# Exploring a nanobody interface with a DUF503 protein

The target was a DUF503 domain-containing protein from Sporosarcina. Its binding site spanned several strands, the nearby loops and one side of a helix.

Target sequence: MIVYAECSFYIPAAASLKEKRAVLNRMRDRVKNSYNVSVAEIEHQDLWQRTTFALVAVASSKDAAEREVRRAIRLFESNPDWEMTTCTVDYL

Starting nanobody: EVQLVESGGGVVQPGGSLRLSCAASGFTVSSNKMYWYRQAAGIERELIASITKKGSTKYVDSVKGRFTISRDNSENTMYLQMNSLRAEDTGLYYCTAFVLLGPTGWYEDHDVYWGQGTLVTVSS

Here is the predicted structure of the unmutated complex.
């Protein structure tokens, strides 16, 4: 069972790619260390104030995969350095 | 259609005051997070103030105690009161809004909209 999510964010205070990268790296690492998901930036790599992350979980049940993805998204939302603009979830 | 129109910029002496307005259409100012940015010549835009849906405000250190963000729901307008202006406050001032577009699956979709900017010049 596979759950796939695309989450897009606005980074109000980022004024350089370096500042953006610091926010992204910290949050990607926290998610990867906390939950059983794969995560990568898939869009807006050249924009200072925008990013899109893909998250994917595989598990023996739909509920287990959903739980990992939902918890990862919730950790992303807890970050005060960005605002989530869109989040789409697909079941594969 | 979402639009943001800034006004109230102008020329002022150091120590003076200005009030900027951000008139909104296509959404309600009290229902969305909003921001003020400024951009001095040769420098990237910087976030200077924000206000949440519930009215909680934040400011960068360089403007704390001098600038106040507020909203008037009856006019659907956000304001930036700027007091004790300094030469380094010169620049283009932009308002932005983090606007709810509608619900999707697990979460509500938002996007960010920008005004055109209003020029503030603090001349000695």
């Amino acid at each position: 069972m596979i759950v796939y999510a695309e989450c897009s964010f606005y980074i109000p205070a980022a004024a350089s790619l370096k500042e953006k990268r610091a926010v992204l790296n910290r949050m990607r690492d926290r998610v990867k260390n906390s939950y059983n998901v794969s995560v990568a930036e898939i869009e807006h790599q050249d924009l200072w104030q925008r990013t899109t992350f893909a998250l994917v979980a595989v598990a023996s049940s739909k509920d287990a995969a959903e739980r990992e993805v939902r918890r990862a998204i919730r950790l992303f939302e807890s970050n005060p350095d960005w605002e989530m603009t869109t989040c789409t979830v697909d079941y594969l | 259609e979402v639009q943001l129109v800034e006004s109230g910029g102008g020329v002022v002496q150091p120590g003076g005051s200005l009030r900027l307005s951000c008139a909104a259409s296509g959404f309600t100012v009290s229902s969305n997070k909003m921001y003020w940015y400024r951009q001095a010549a040769g420098i990237e835009r910087e976030l200077i103030a924000s206000i949440t849906k519930k009215g909680s405000t934040k400011y960068v250190d360089s403007v704390k105690g001098r600038f106040t963000i507020s909203r008037d729901n009856s006019e659907n307008t956000m304001y930036l009161q700027m007091n004790s202006l300094r030469a380094e406050d010169t620049g283009l001032y932009y308002c932005t809004a983090f606007v709810l577009l509608g619900p999707t699956g697990w979460y509500e979709d938002h996007d960010v909209y920008w005004g055109q900017g209003t020029l503030v010049t603090v001349s000695s």

In the starting model, the nanobody's CDR3 lay across the target's helix and the strand from E83 to V89, while CDR1 and framework residues gathered around target Y10 and P12. Numbering is sequential along each chain, with no antibody scheme applied.

None of these nanobodies was made or assayed, so all structures and outcomes are predictions. In each round, a script altered the best design so far, called the reference.

## Round 1: K54D+T104I+D109T

K54 in CDR2 had no stable target contact. In CDR3, T104 grazed target C87 and D109 rested against target T86. Computed binding went up, and this variant became the reference.

The new residues made essentially the same contacts as the old ones, which left the gain unexplained. No single substitution could be credited.

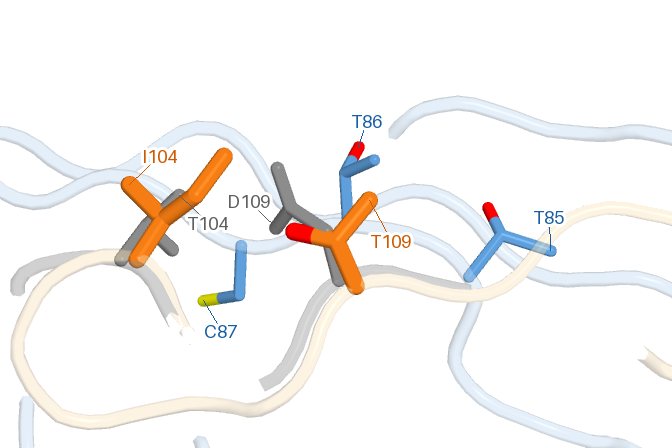
D109T and T104I near target T85, T86 and C87, with old side chains in gray, new ones in orange and target residues in blue. The close-ups each come from a single predicted structure, whose polar contacts are dashed; a bond that most other predictions lack is treated as absent in the text.

## Round 2: F98K

F98, near the start of CDR3, lay against target E83 and M84. Predicted binding was sharply reduced, and the variant could not be placed reliably on the target. Although lysine might have paired with E83, its flexible, charged side chain was probably a poor replacement for nonpolar packing.

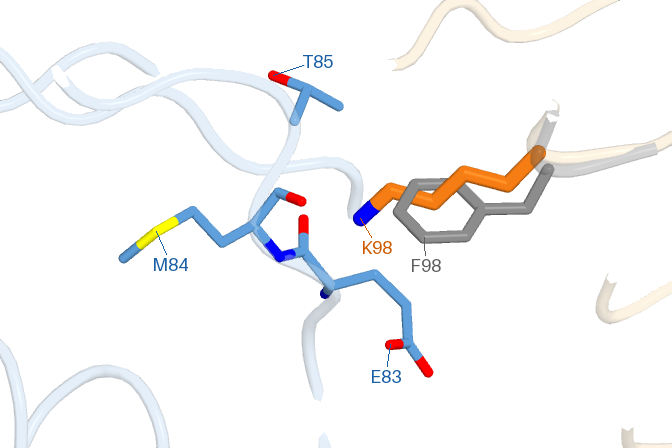
F98K overlaid on the reference pose, beside target E83, M84 and T85.

## Round 3: Y35H+W106Y+V112N

Y35 in CDR1 touched target Y10 and P12. In CDR3, W106 covered target E66, R70 and V89, while V112 met target Y10. The combination was far inferior by the score and gave no dependable binding geometry. Making both neighbors of Y10 more polar may have hurt, but the three effects could not be separated.

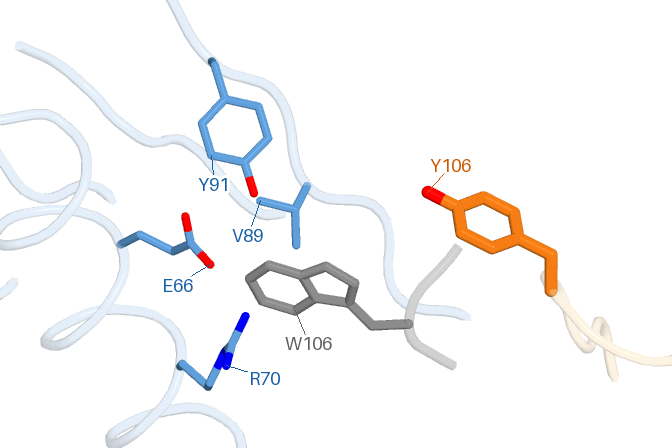
W106Y superimposed on the reference pose, near target E66, R70 and V89.

## Round 4: H110Y

H110 in CDR3 formed a backbone-to-backbone hydrogen bond with target T85. The substitution was predicted to be neutral and was not kept. Tyrosine preserved the bond, as might be expected of an interaction that uses neither side chain.

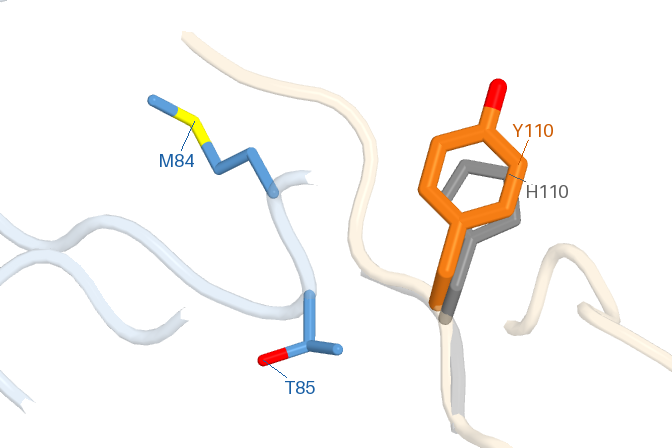
H110Y beside target M84 and T85.

## Round 5: Y107T

Y107 in CDR3 spanned target I73 and E77 on the helix and M84 and C87 on the strand. Computed binding went down.

Threonine retained the strand contacts and added a hydrogen bond to the backbone of C87, while binder K33 gained packing against target E83. The shorter side chain no longer reached the helix, however, and that loss probably outweighed the additions.

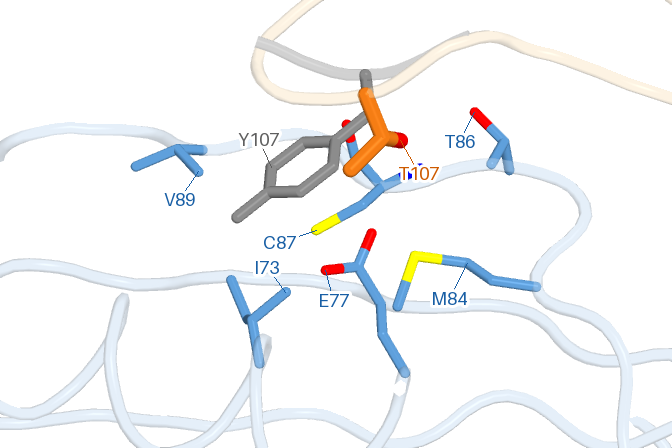
Y107T among target I73, E77, M84 and C87.

## Round 6: V112Y

Binder V112 sat against target Y10. Tyrosine here was predicted to be strongly deleterious, and no convincing complex emerged. A large ring may have crowded a space suited to compact valine.

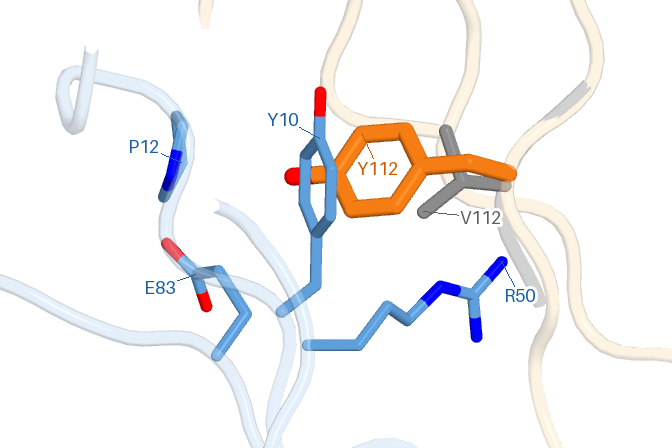
V112Y overlaid on the reference pose, near target Y10, P12, R50 and E83.

## Round 7: K33H

K33 in CDR1 formed a salt bridge with target E83. Computed binding went down steeply, leaving the nanobody's placement uncertain. Histidine is shorter than lysine and mostly uncharged at neutral pH, so it probably could not sustain the bridge.

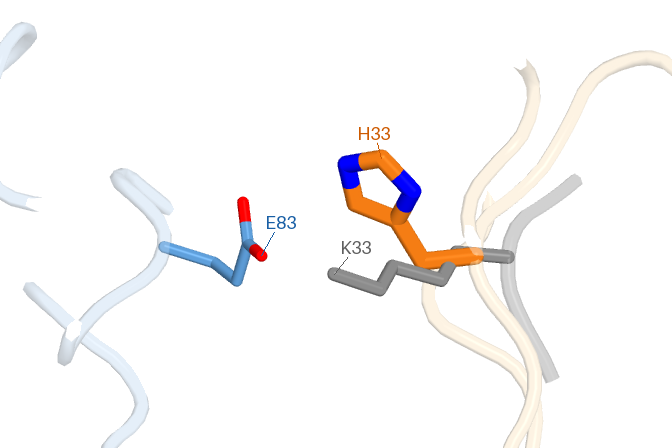
K33H beside target E83.

## Round 8: Y35E+F98W+Y107F

Binder Y35 contacted target Y10 and P12, F98 met target E83 and M84, and Y107 linked the target's helix and strand. Predicted binding was greatly reduced, with no trustworthy pose to inspect. A charge at position 35 or extra bulk at 98 could have disrupted packing, while the cost of losing the Y107 hydroxyl remained unknown.

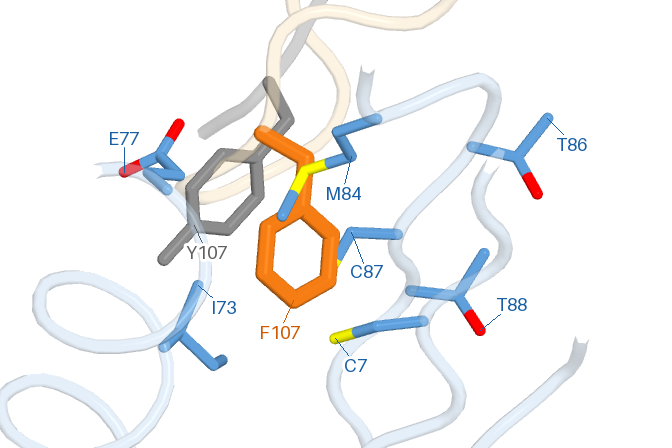
Y107F placed on the reference pose, among target I73, E77, M84 and C87.

## Round 9: Y35S

This substitution changed only binder Y35, the ring against target Y10 and P12. By the score, the variant was far inferior, and its binding mode was unresolved. Serine has a hydroxyl but lacks tyrosine's reach and broad surface, suggesting that the ring mattered.

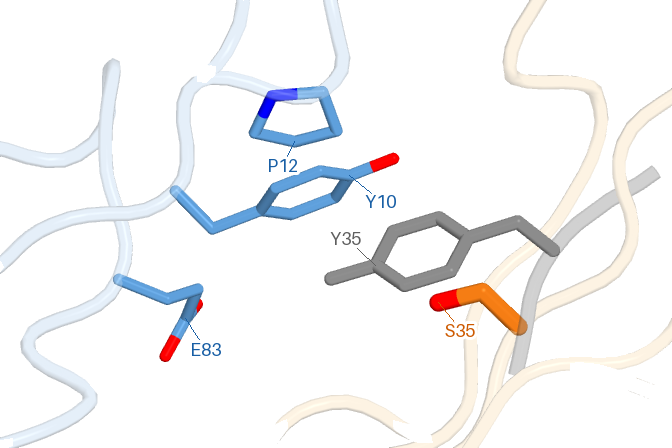
Y35S near target Y10, P12 and E83.

## Round 10: I104A

Binder I104 only brushed target C87. Predicted binding was essentially unchanged, and the reference kept isoleucine. Alanine made the same marginal contact, so bulk here seemed to contribute little at this stage.

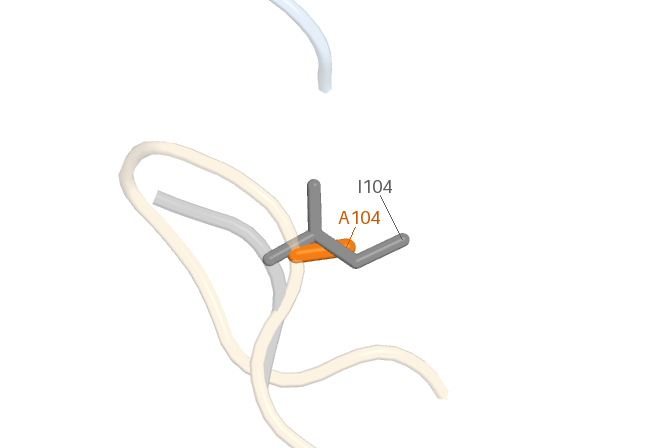
I104A, with no target residue close enough to draw.

## Round 11: W106E

Binder W106 lay across target E66, R70 and V89. Glutamate was predicted to be beneficial and was carried into the reference.

E106 formed a salt bridge with target R70, and binder Y107 gained a hydrogen bond to the same arginine. Binder T109 lost its packing against target T86. The polar partners apparently suited R70 better than the broad tryptophan ring had.

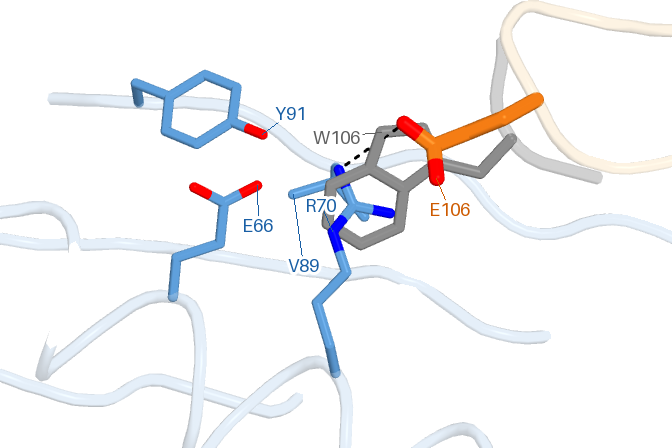
W106E near target E66, R70, V89 and Y91.

## Round 12: I104G+E106G+E108R

Within CDR3, E106 paired with target R70, I104 skimmed target C87 and T88, and E108 lightly touched target T85. Computed binding went down a long way, and the model offered no reliable arrangement. Glycine could not supply the salt bridge, and two glycines may have loosened the loop. The charge reversal at 108 was another possible cause.

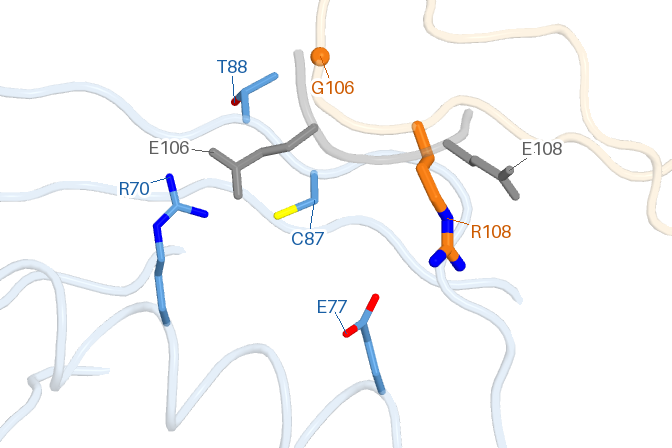
E108R and E106G with target R70, E77, C87 and T88.

## Round 13: P103R

P103 in CDR3 made no lasting contact with the target. The arginine variant was superior by the score and became the reference.

R103 found no steady partner either, but neighboring I104 now packed against target T88. Removing proline's backbone constraint may have let the loop settle differently, making the benefit indirect.

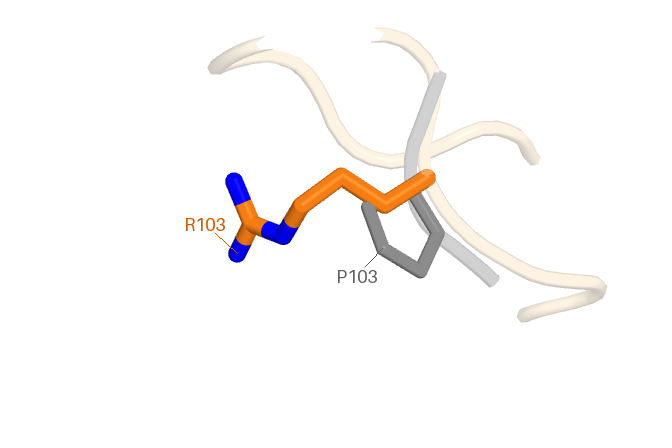
P103R, with no target residue near enough to show.

## Round 14: E106W+Y107F+T109L

Binder E106 and Y107 both engaged target R70, and Y107 also rested on target I73 and C87. Binder T109 grazed target T85 and T86. Together, the substitutions were predicted to be strongly deleterious.

W106 again covered target E66, R70 and V89, F107 kept the ring contacts, and L109 met target T86. Binder F98 gained contact with target M84, while I104 lost its packing on target T88. The added packing probably could not compensate for losing both polar interactions with R70, a reading consistent with round 11.

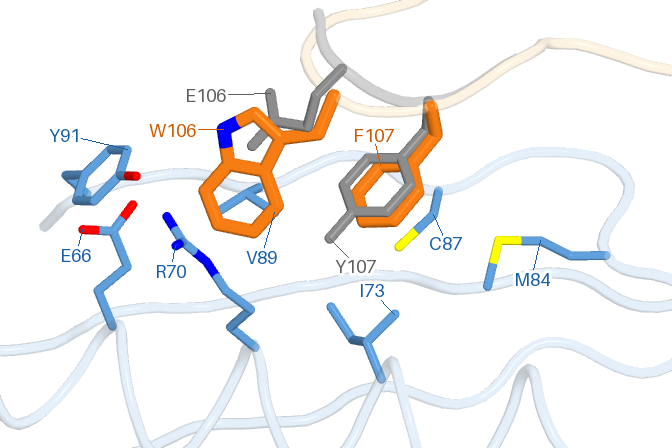
Y107F and E106W near target E66, R70, I73, C87 and V89.

## Round 15: E106Q

Binder E106 held the salt bridge to target R70. With glutamine, predicted binding was about the same, so glutamate stayed. Q106 hydrogen-bonded to R70, suggesting that a polar partner was sufficient even without a negative charge.

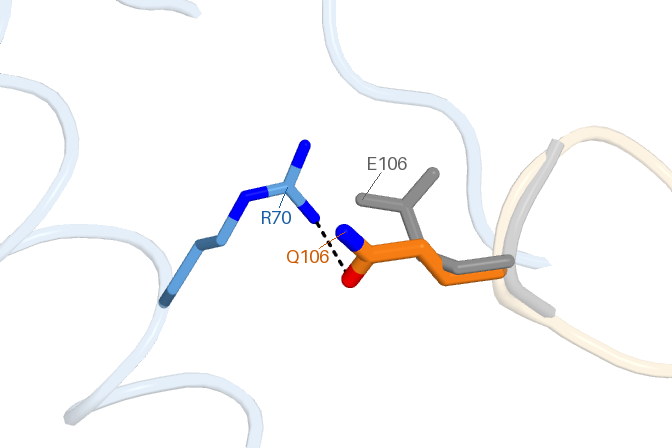
E106Q beside target R70.

## Round 16: Y35E+F98H+H110P

Binder Y35 touched target Y10 and P12, F98 now lay on target E83 and T85, and H110 bonded to the backbone of T85. Predicted binding was severely reduced, and no credible pose resulted. Any of the three could have contributed: two made packing positions more polar, and proline restricts the backbone and lacks an amide hydrogen to donate.

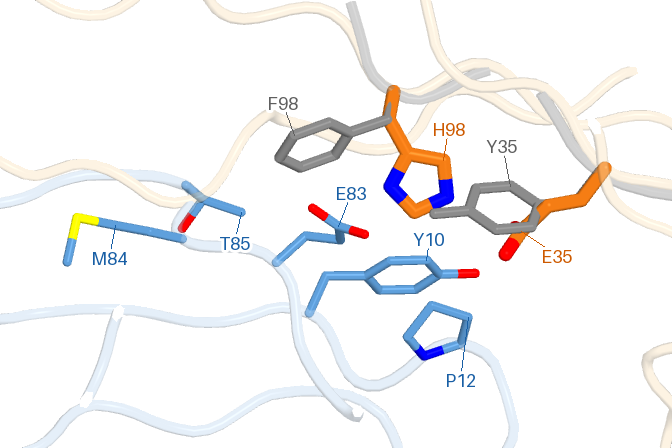
F98H and Y35E overlaid on the reference pose, near target Y10, P12, E83 and T85.

## Round 17: F98L

The ring of binder F98 contacted target E83 and T85. Leucine was predicted to be neutral and was not adopted. It retained packing against E83 alone. Set beside the lysine result, this suggested that nonpolar character mattered more here than aromaticity.

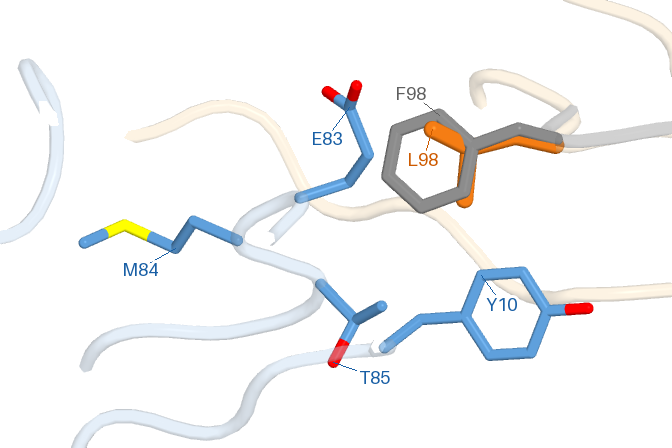
F98L among target Y10, E83, M84 and T85.

## The final design

The best design came from round 13 and carried K54D+P103R+T104I+W106E+D109T. Its predicted binding was greatly improved over the start, and its interface was modelled with confidence.

Final nanobody: EVQLVESGGGVVQPGGSLRLSCAASGFTVSSNKMYWYRQAAGIERELIASITKDGSTKYVDSVKGRFTISRDNSENTMYLQMNSLRAEDTGLYYCTAFVLLGRIGEYETHDVYWGQGTLVTVSS

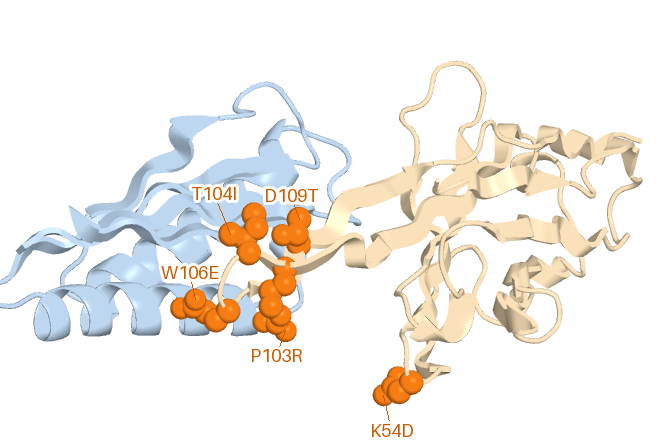
The final complex, with the target in pale blue, the binder in pale orange and side chains that differ from the start as orange spheres.

## What this target wants from a binder

At the helix, the predictions favored polar partners for target R70: glutamate or glutamine at binder position 106, and a tyrosine at 107 that also reached target I73 and C87. Nearby, arginine was preferred to proline at 103, perhaps through loop shape.

Along the strand, they favored lysine at 33 to pair with target E83, and nonpolar phenylalanine or leucine at 98. Position 110 bonded to target T85 through its backbone and accepted histidine or tyrosine.

Around target Y10 and P12, they favored tyrosine at 35 and compact valine at 112. Framework residues Y37, E44 and L47 also lined the interface, and binder D111 formed a salt bridge with target R50, but these positions were never varied.

The predictions argued against shortening the side chains at 35 or 107, putting histidine at 33, placing a positive charge at 98, or fitting a large ring at 112. They also cautioned against trading the polar contacts with target R70 for more hydrophobic surface.